The target was the lasso peptide biosynthesis PqqD family chaperone from Paenibacillaceae: MSASNLLLTGFVSQCPGNIVSDMDGEKVMLSVQNGKYYNLGETGGRIWDLIGSSTPIAGILSALTAEYEVDHNECKENMLSFLNHLHHHQLITFSNAEGQ

The starting design was an 89-residue minibinder: MSSSSSSNRRRLEFSEDIPPERMKRLFYRALEMIRNGELEMSEEEFDRAFDMFEDWFRENDPEFYRIVKRRRKRARKILRAFLRARARQ

Modelled complex:
């Protein structure tokens, strides 16, 4: 599957059916579909919580920069890389339109 | 100093390695999600997930593996009840 860069104008949402546990602010996950376990870490776990329903990617960036007051472009690049990894592993869905 | 911008030390991570000490908590979280109706999975997906738990604990914590097998049986009953309730709605 060709994993394109996700666009800030798009929306992402958790795929259902994954088992996720929060351990001292870090999240670990079991993906039944992939037959794999994943460590999302603390900040990745925060992103996971933000996308429990269809969520604009730009909104995720806004939440992260508001919480951490870090360089906006660095945060954006790291966030998009993380989301691309989740998408590549089929852990999230991406949509160009709201509410799909 | 106390409001350091070095919050970058909590940089984004994504790996396929899960710390062993966290497997029991992941297992108990799975049981809780089933009990609360929070998991949207078929019985086939349930079996795949719990096969993964059984395989891991059989290899890494055989004593706890007996608990996993016992709790799986109860968890399946609970899941079936939720699936039947959803089918009627």

Let's begin with the site. The target's strands offered a largely hydrophobic face, including Ile19, Met23, Val28, Leu30 and Tyr37, with charges at Asp24, Glu26 and Lys36. The binder's second and third helices lay against it. A binder loop ran past the target's Asn39 and across a second patch, where Tyr38 and Leu40 met the helical residues Phe82 and His85. Every structure and binding outcome here was computed, and none was measured.

## Mutant 1

We start with M33I+F53Y. The binder's Met33 only grazed the target around Ile19, while its Phe53 rested on target Leu30. This mutant was expected to be a weaker binder than the starting design. Ile33 reached target Ile19 and Tyr53 added contact with target Tyr37, but binder Leu39 slipped off Ile19. Those contacts gave no clear explanation.

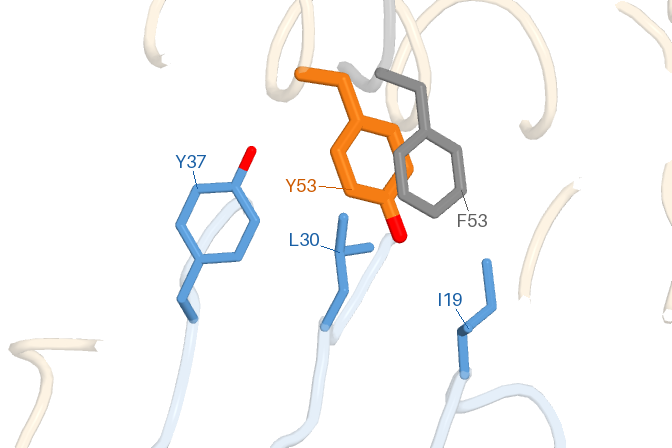
F53Y beside target Ile19, Leu30 and Tyr37, with the old side chain gray, the new one orange and target residues blue. Dashes in these pictures mark polar contacts in a single prediction; the text counts only contacts that most of the models share.

## Mutant 2

R22I+R25F replaced two arginines in the second helix. Both touched target Met23, and Arg22 also met target Val28 and formed a salt bridge with Glu26. The prediction was a weaker binder. Ile22 kept the packing, and Phe25 lay against target Ser21. Removing two positive charges near acidic target residues may have been the cost.

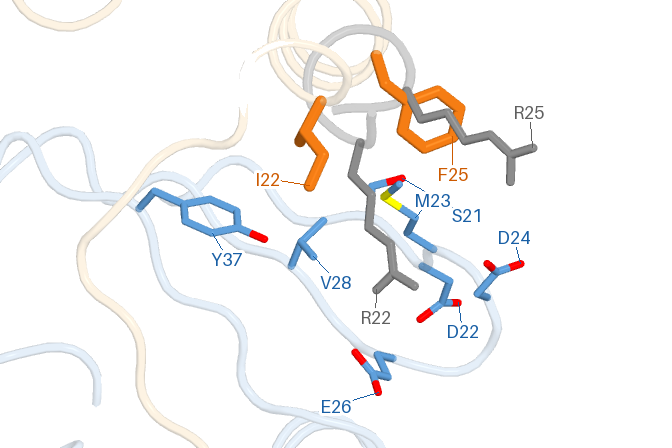
R22I+R25F near target Ser21, Met23, Asp24, Glu26 and Val28.

## Mutant 3

A30Y+A49F enlarged two alanines: Ala30 sat on target Ile19, and Ala49 brushed target Ile19, Leu30 and Val32. Binding was expected to weaken. Tyr30 stayed on Ile19 and Phe49 pressed against all three, but binder Leu26 lost target Tyr37. Perhaps the added bulk disturbed how the helices settled.

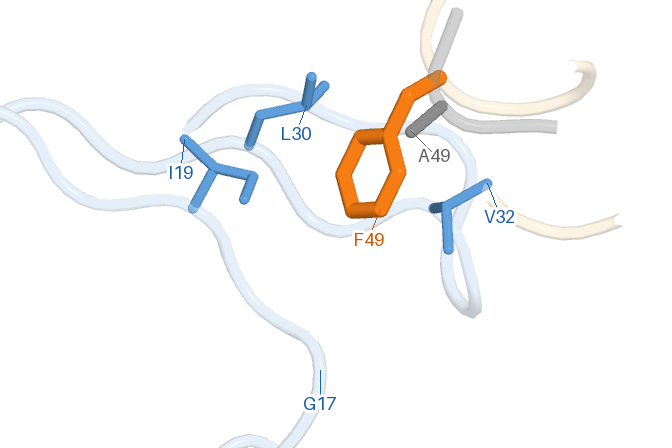
A49F among target Gly17, Ile19, Leu30 and Val32.

## Mutant 4

Next came E16L+M52W. Glu16, in the loop, paired with target Lys36 and touched Tyr38; Met52, in the third helix, lay across target Leu30, Gly35, Lys36 and Tyr37. A far weaker binder was expected, and no reliable pose emerged. The lost salt bridge, an oversized tryptophan, or both could have been responsible.

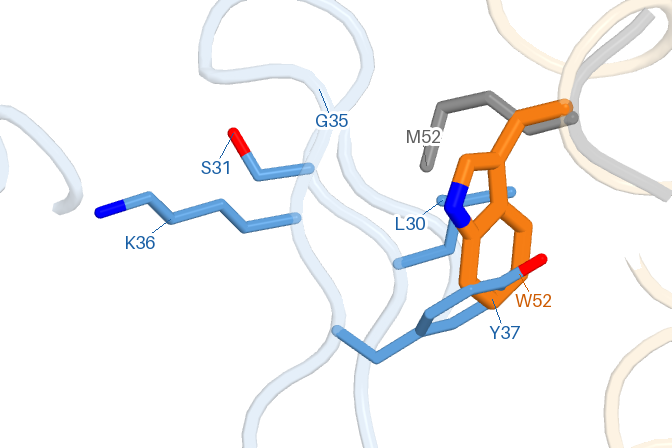
M52W laid onto the earlier design's pose, near target Leu30, Gly35, Lys36 and Tyr37.

## Mutant 5

L26R+R29F changed the second helix, where Leu26 covered target Ile19, Val20, Ser21, Val28 and Tyr37, and Arg29 touched target Ser21. This mutant was expected to bind far more weakly and could not be placed with confidence. Burying a charge on a hydrophobic face was a plausible cause, though R29F may have contributed.

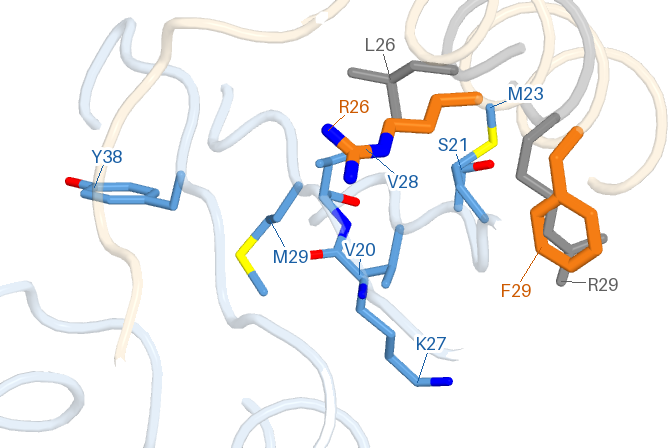
L26R+R29F laid onto the earlier design's pose, near target Val20, Ser21, Met23 and Val28.

## Mutant 6

R11Y+F14I altered the loop. Arg11 had no lasting contact, whereas Phe14 nestled among target Tyr38, Leu40, Phe82, His85, Leu86, His89 and Leu91. Expected to be a stronger binder, this became the best design so far. Tyr11 merely skimmed target Asn78, and Ile14 kept the old partners except His89 and Leu91. A compact, branched side chain may have fitted more comfortably, but neither mutation was tested alone.

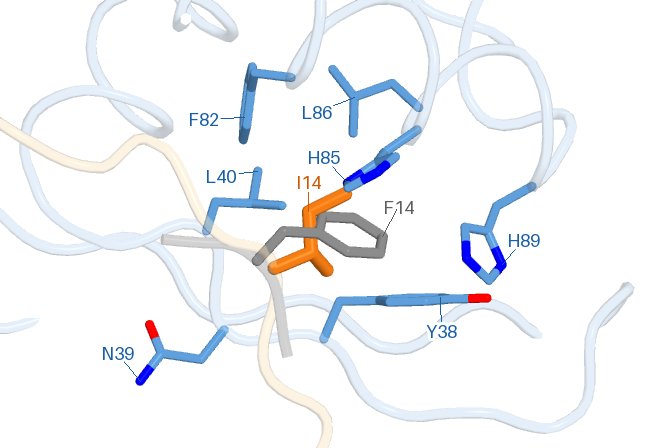
F14I among target Tyr38, Leu40, Phe82, His85 and Leu86.

## Mutant 7

On that background came I18L+L39S. Ile18 touched target Val28 and Tyr37 through Asn39, and Leu39 touched target Ile19. Expected binding stayed about the same, so neither mutation was kept. Leu18 held only Val28 and Tyr37, and Ser39 let go of the target. The lost contacts may have been dispensable, or offset by a new salt bridge from binder Arg22 to target Asp24.

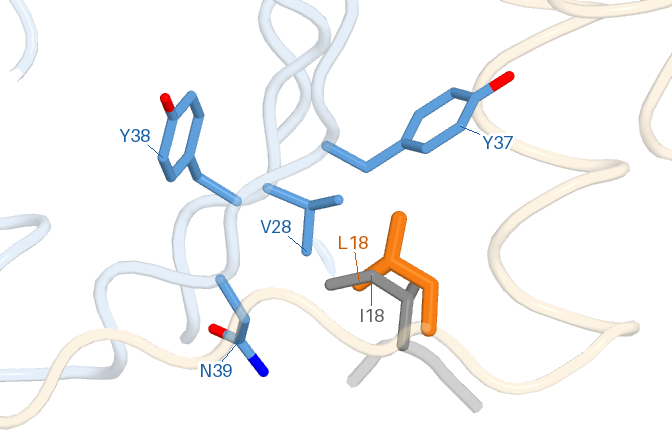
I18L beside target Val28, Tyr37, Tyr38 and Asn39.

## Mutant 8

L12A+L26F shrank one leucine and enlarged another. Leu12 contacted target Thr43, Asn78 and Phe82, while Leu26 sat amid the target's strand face. The pair was expected to make a stronger binder and gave the new best design so far. Ala12 retained Thr43 and Phe82, with a backbone hydrogen bond to Asn78. Phe26 spread over target Ile19, Ser21, Met23, Val28, Met29, Leu30 and Tyr37. The ring probably covered that face more fully, although the trimmed loop may also have helped.

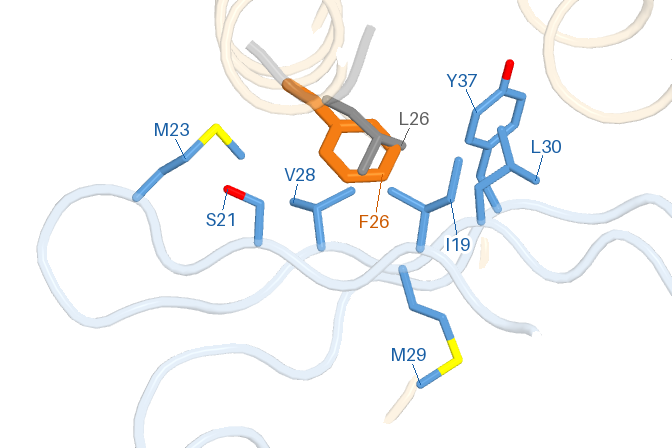
L26F against target Ile19, Met23, Val28, Leu30 and Tyr37.

## Mutant 9

In S6E+I14L, Ser6 had no stable partner, and Ile14 touched target Tyr38, Leu40, Phe82 and His85. The mutant was expected to bind about as well and was set aside. Glu6 stayed free, while Leu14 added target Leu86 and His89. This patch apparently accepted either aliphatic shape.

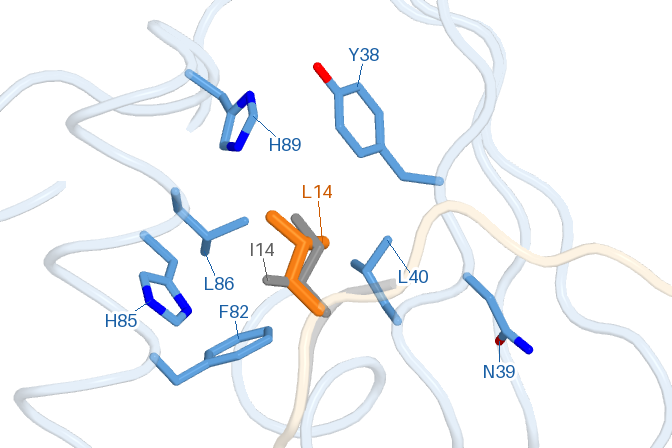
I14L among target Tyr38, Leu40, Phe82, His85, Leu86 and His89.

## Mutant 10

Now consider E16M+F26Y. Glu16 formed the salt bridge to target Lys36, and Phe26 covered the strand face. The expectation was a far weaker binder. Met16 preserved the packing without the charge pair, and Tyr26 hydrogen-bonded to the backbone of target Ile19 and Leu30. Those bonds may not have repaid the cost of burying a hydroxyl, or the missing salt bridge may have dominated.

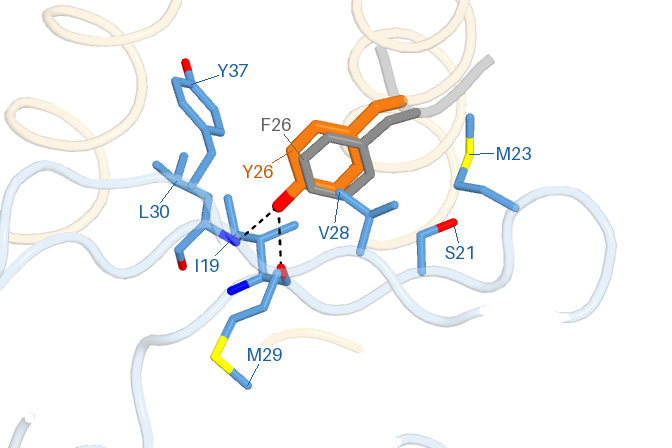
F26Y against target Ile19, Ser21, Val28, Leu30 and Tyr37.

## Mutant 11

R9V+A49Q+F53L made three changes. Arg9 paired with target Glu42, Ala49 touched target Leu30, and Phe53 leaned on target Leu30 and Tyr37. Binding was expected to be much weaker. Val9 lost contact, Gln49 reached target Gly17, Ile19 and Val32, and Leu53 gave up Leu30. Binder Met52 also lost its backbone hydrogen bond to Tyr37, suggesting a less well seated third helix.

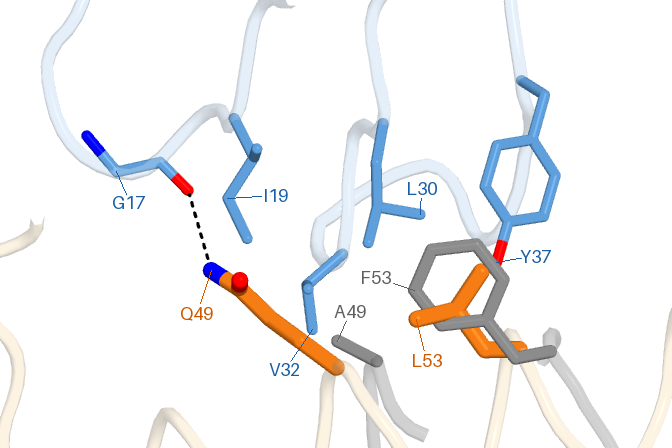
A49Q+F53L near target Gly17, Ile19, Leu30, Val32 and Tyr37.

## Mutant 12

R9N+Y11V replaced Arg9, the partner of target Glu42, and Tyr11, which hydrogen-bonded to target Glu74 and touched Asn78. No real change in binding was expected, and the best design so far stood. Asn9 found no partner, and Val11 kept only Asn78. The Glu42 salt bridge thus seemed optional, pointing to the third helix as the previous mutant's problem.

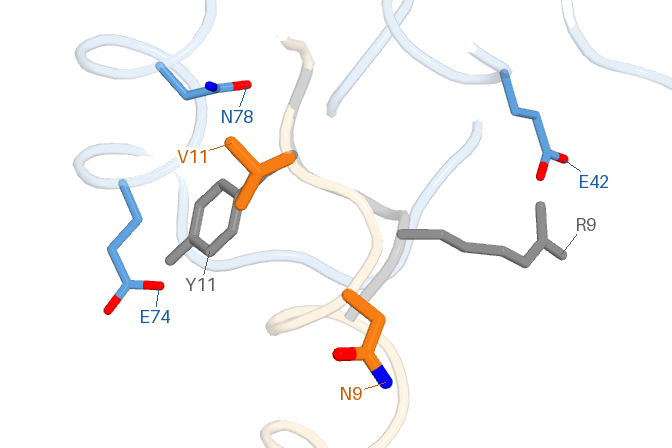
R9N+Y11V near target Glu42, Glu74 and Asn78.

## Mutant 13

S15Q+E16W changed loop neighbors: Ser15 bonded backbone to backbone with target Asn39, and Glu16 engaged target Lys36 and Tyr38. This one was expected to be a weaker binder. The pose shifted, Gln15 just grazed target Tyr37, Trp16 held nothing steadily, and binder Tyr11 and Ala12 shed contacts. The original pair probably helped keep the loop aligned.

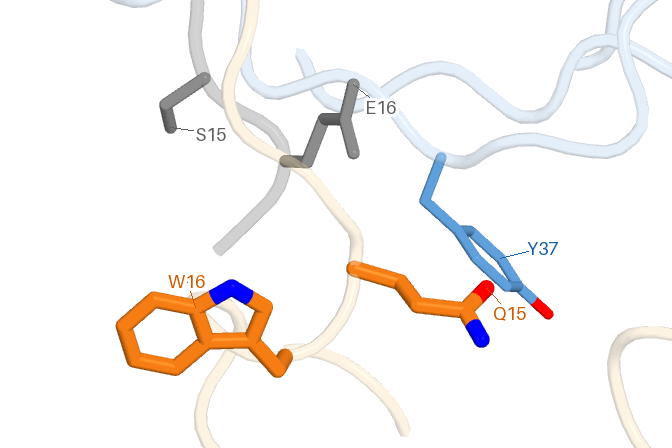
S15Q+E16W near target Tyr37, with the old binder laid onto the new pose.

## Mutant 14

F26H+W56Q made two aromatic positions more polar. Phe26 spanned the strand face, and Trp56 rested on target Tyr37. The mutant was expected to be a comparable binder and was not carried forward. His26 kept most of the packing and hydrogen-bonded to target Ser21, while Gln56 scarcely reached Tyr37. A flat ring of similar size seemed sufficient at position 26.

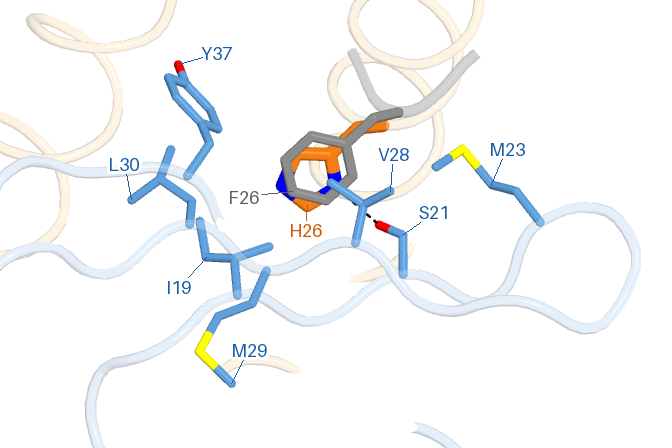
F26H against target Ile19, Ser21, Met23, Val28 and Tyr37.

## Mutant 15

Then came R10L+A12G+E13N. Arg10 touched target Tyr68 and Val70, Ala12 engaged target Thr43, Asn78 and Phe82, and Glu13 made only glancing contacts. A weaker binder was expected. Leu10 kept its partners and added Thr43, and Asn13 stayed marginal, but Gly12 lost its packing and hydrogen bond. Glycine's flexibility may have loosened the loop, since binder Ile14 also lost target Leu40.

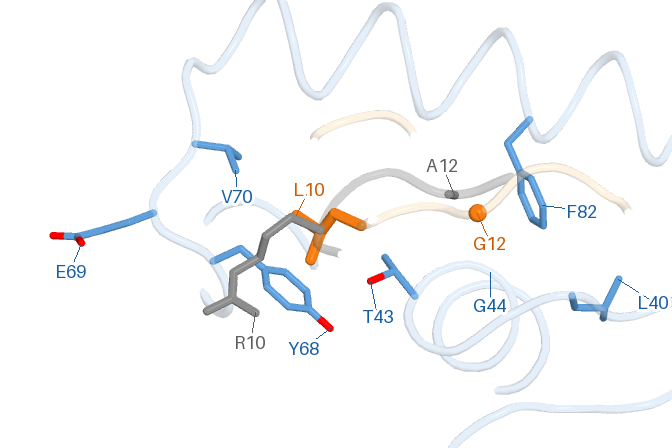
R10L+A12G near target Leu40, Thr43, Tyr68, Val70 and Phe82.

## Mutant 16

I14N+A49E replaced Ile14, lodged against target Tyr38, Leu40, Phe82 and His85, and Ala49, beside target Leu30. The result was expected to be a far weaker binder. With no trustworthy pose, we can only infer the reason: either mutation would have put a water-loving group against hydrophobic surface.

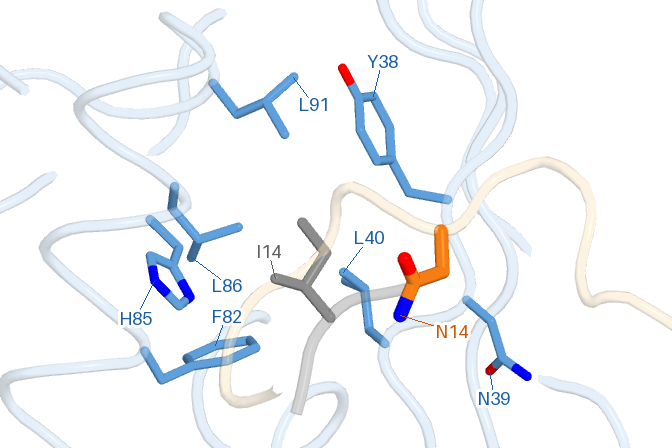
I14N laid onto the earlier design's pose, among target Tyr38, Leu40, Phe82 and His85.

## Mutant 17

R22L+M23L+A30F reworked the second helix. Arg22 paired with target Glu26, the binder's Met23 touched target Tyr37, and Ala30 brushed target Ile19. This mutant was expected to be a stronger binder and became the best design so far. Leu22 settled on target Met23 and Val28, Leu23 kept Tyr37, and Phe30 covered Ile19. Broader hydrophobic packing likely outweighed the lost salt bridge, though each mutation's share was unknown.

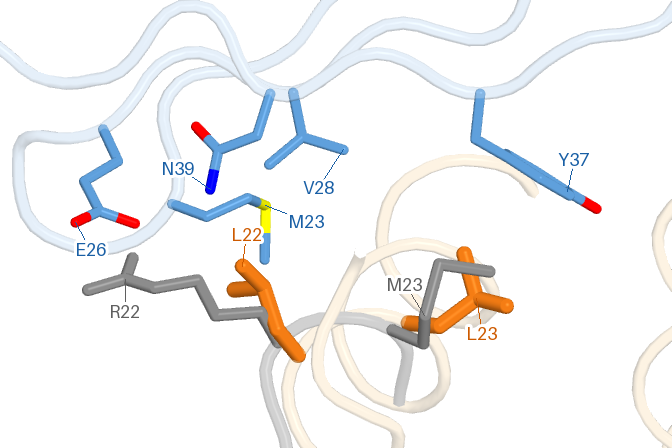
R22L+M23L near target Met23, Glu26, Val28 and Tyr37.

## Mutant 18

S7F+R88A changed residues near the binder's two ends, neither in steady contact with the target. Binding was expected to be essentially unchanged, and the mutations were dropped. Neither Phe7 nor Ala88 engaged the target, which probably explained the lack of effect.

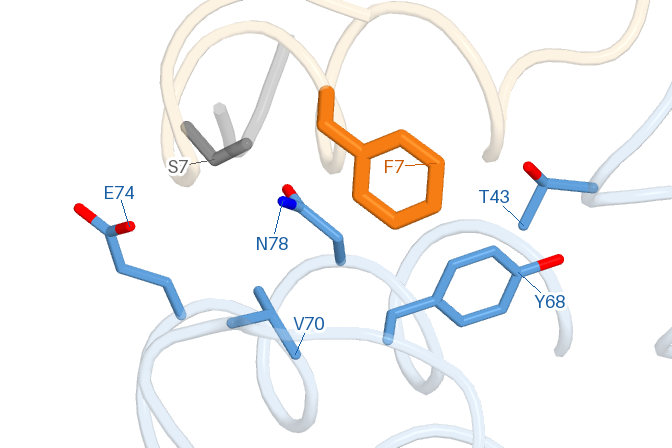
S7F with target Thr43, Tyr68, Val70, Glu74 and Asn78.

## The design and its lessons

The best design overall was mutant 17: MSSSSSSNRRYAEISEDIPPELLKRFFYRFLEMIRNGELEMSEEEFDRAFDMFEDWFRENDPEFYRIVKRRRKRARKILRAFLRARARQ

It carried R11Y+L12A+F14I+R22L+M23L+L26F+A30F, had a confidently predicted interface, and was expected to be a far stronger binder than the starting design.

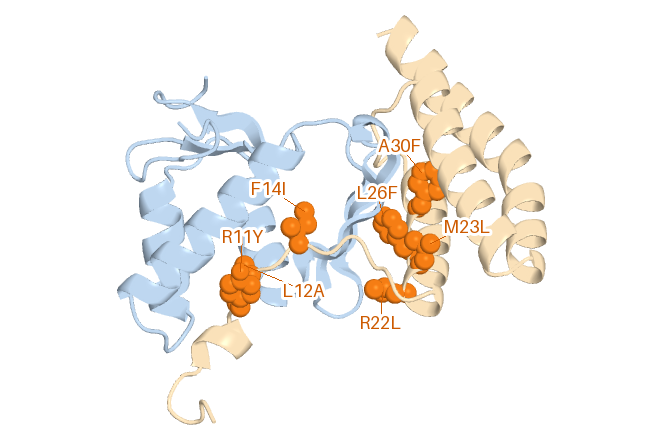
The whole final complex, with the target pale blue, the binder pale orange and side chains that differ from the start as orange spheres.

So what did this target want? Mutations always came in groups, so these lessons are inferences. On the target's strand face, the predictions favored phenylalanine at binder position 26, with histidine tolerated. Around it they favored hydrophobic side chains: Leu22 on target Met23 and Val28, Leu23 on target Tyr37, and Phe30 on target Ile19. The third helix fared best with a small Ala49, and with Met52 and Phe53 over target Leu30 and Tyr37.

In the binder's loop, the predictions favored alanine at 12, isoleucine or leucine at 14, the backbone bond from Ser15 to target Asn39, and Glu16 opposite target Lys36. Every mutant that replaced Glu16 or enlarged Ala49 was expected to bind more weakly. So were those carrying arginine or tyrosine at 26, asparagine at 14, glycine at 12 or tryptophan at 52. Extra contacts alone were no guarantee: the predictions favored well-fitted hydrophobic packing beside a loop held in place.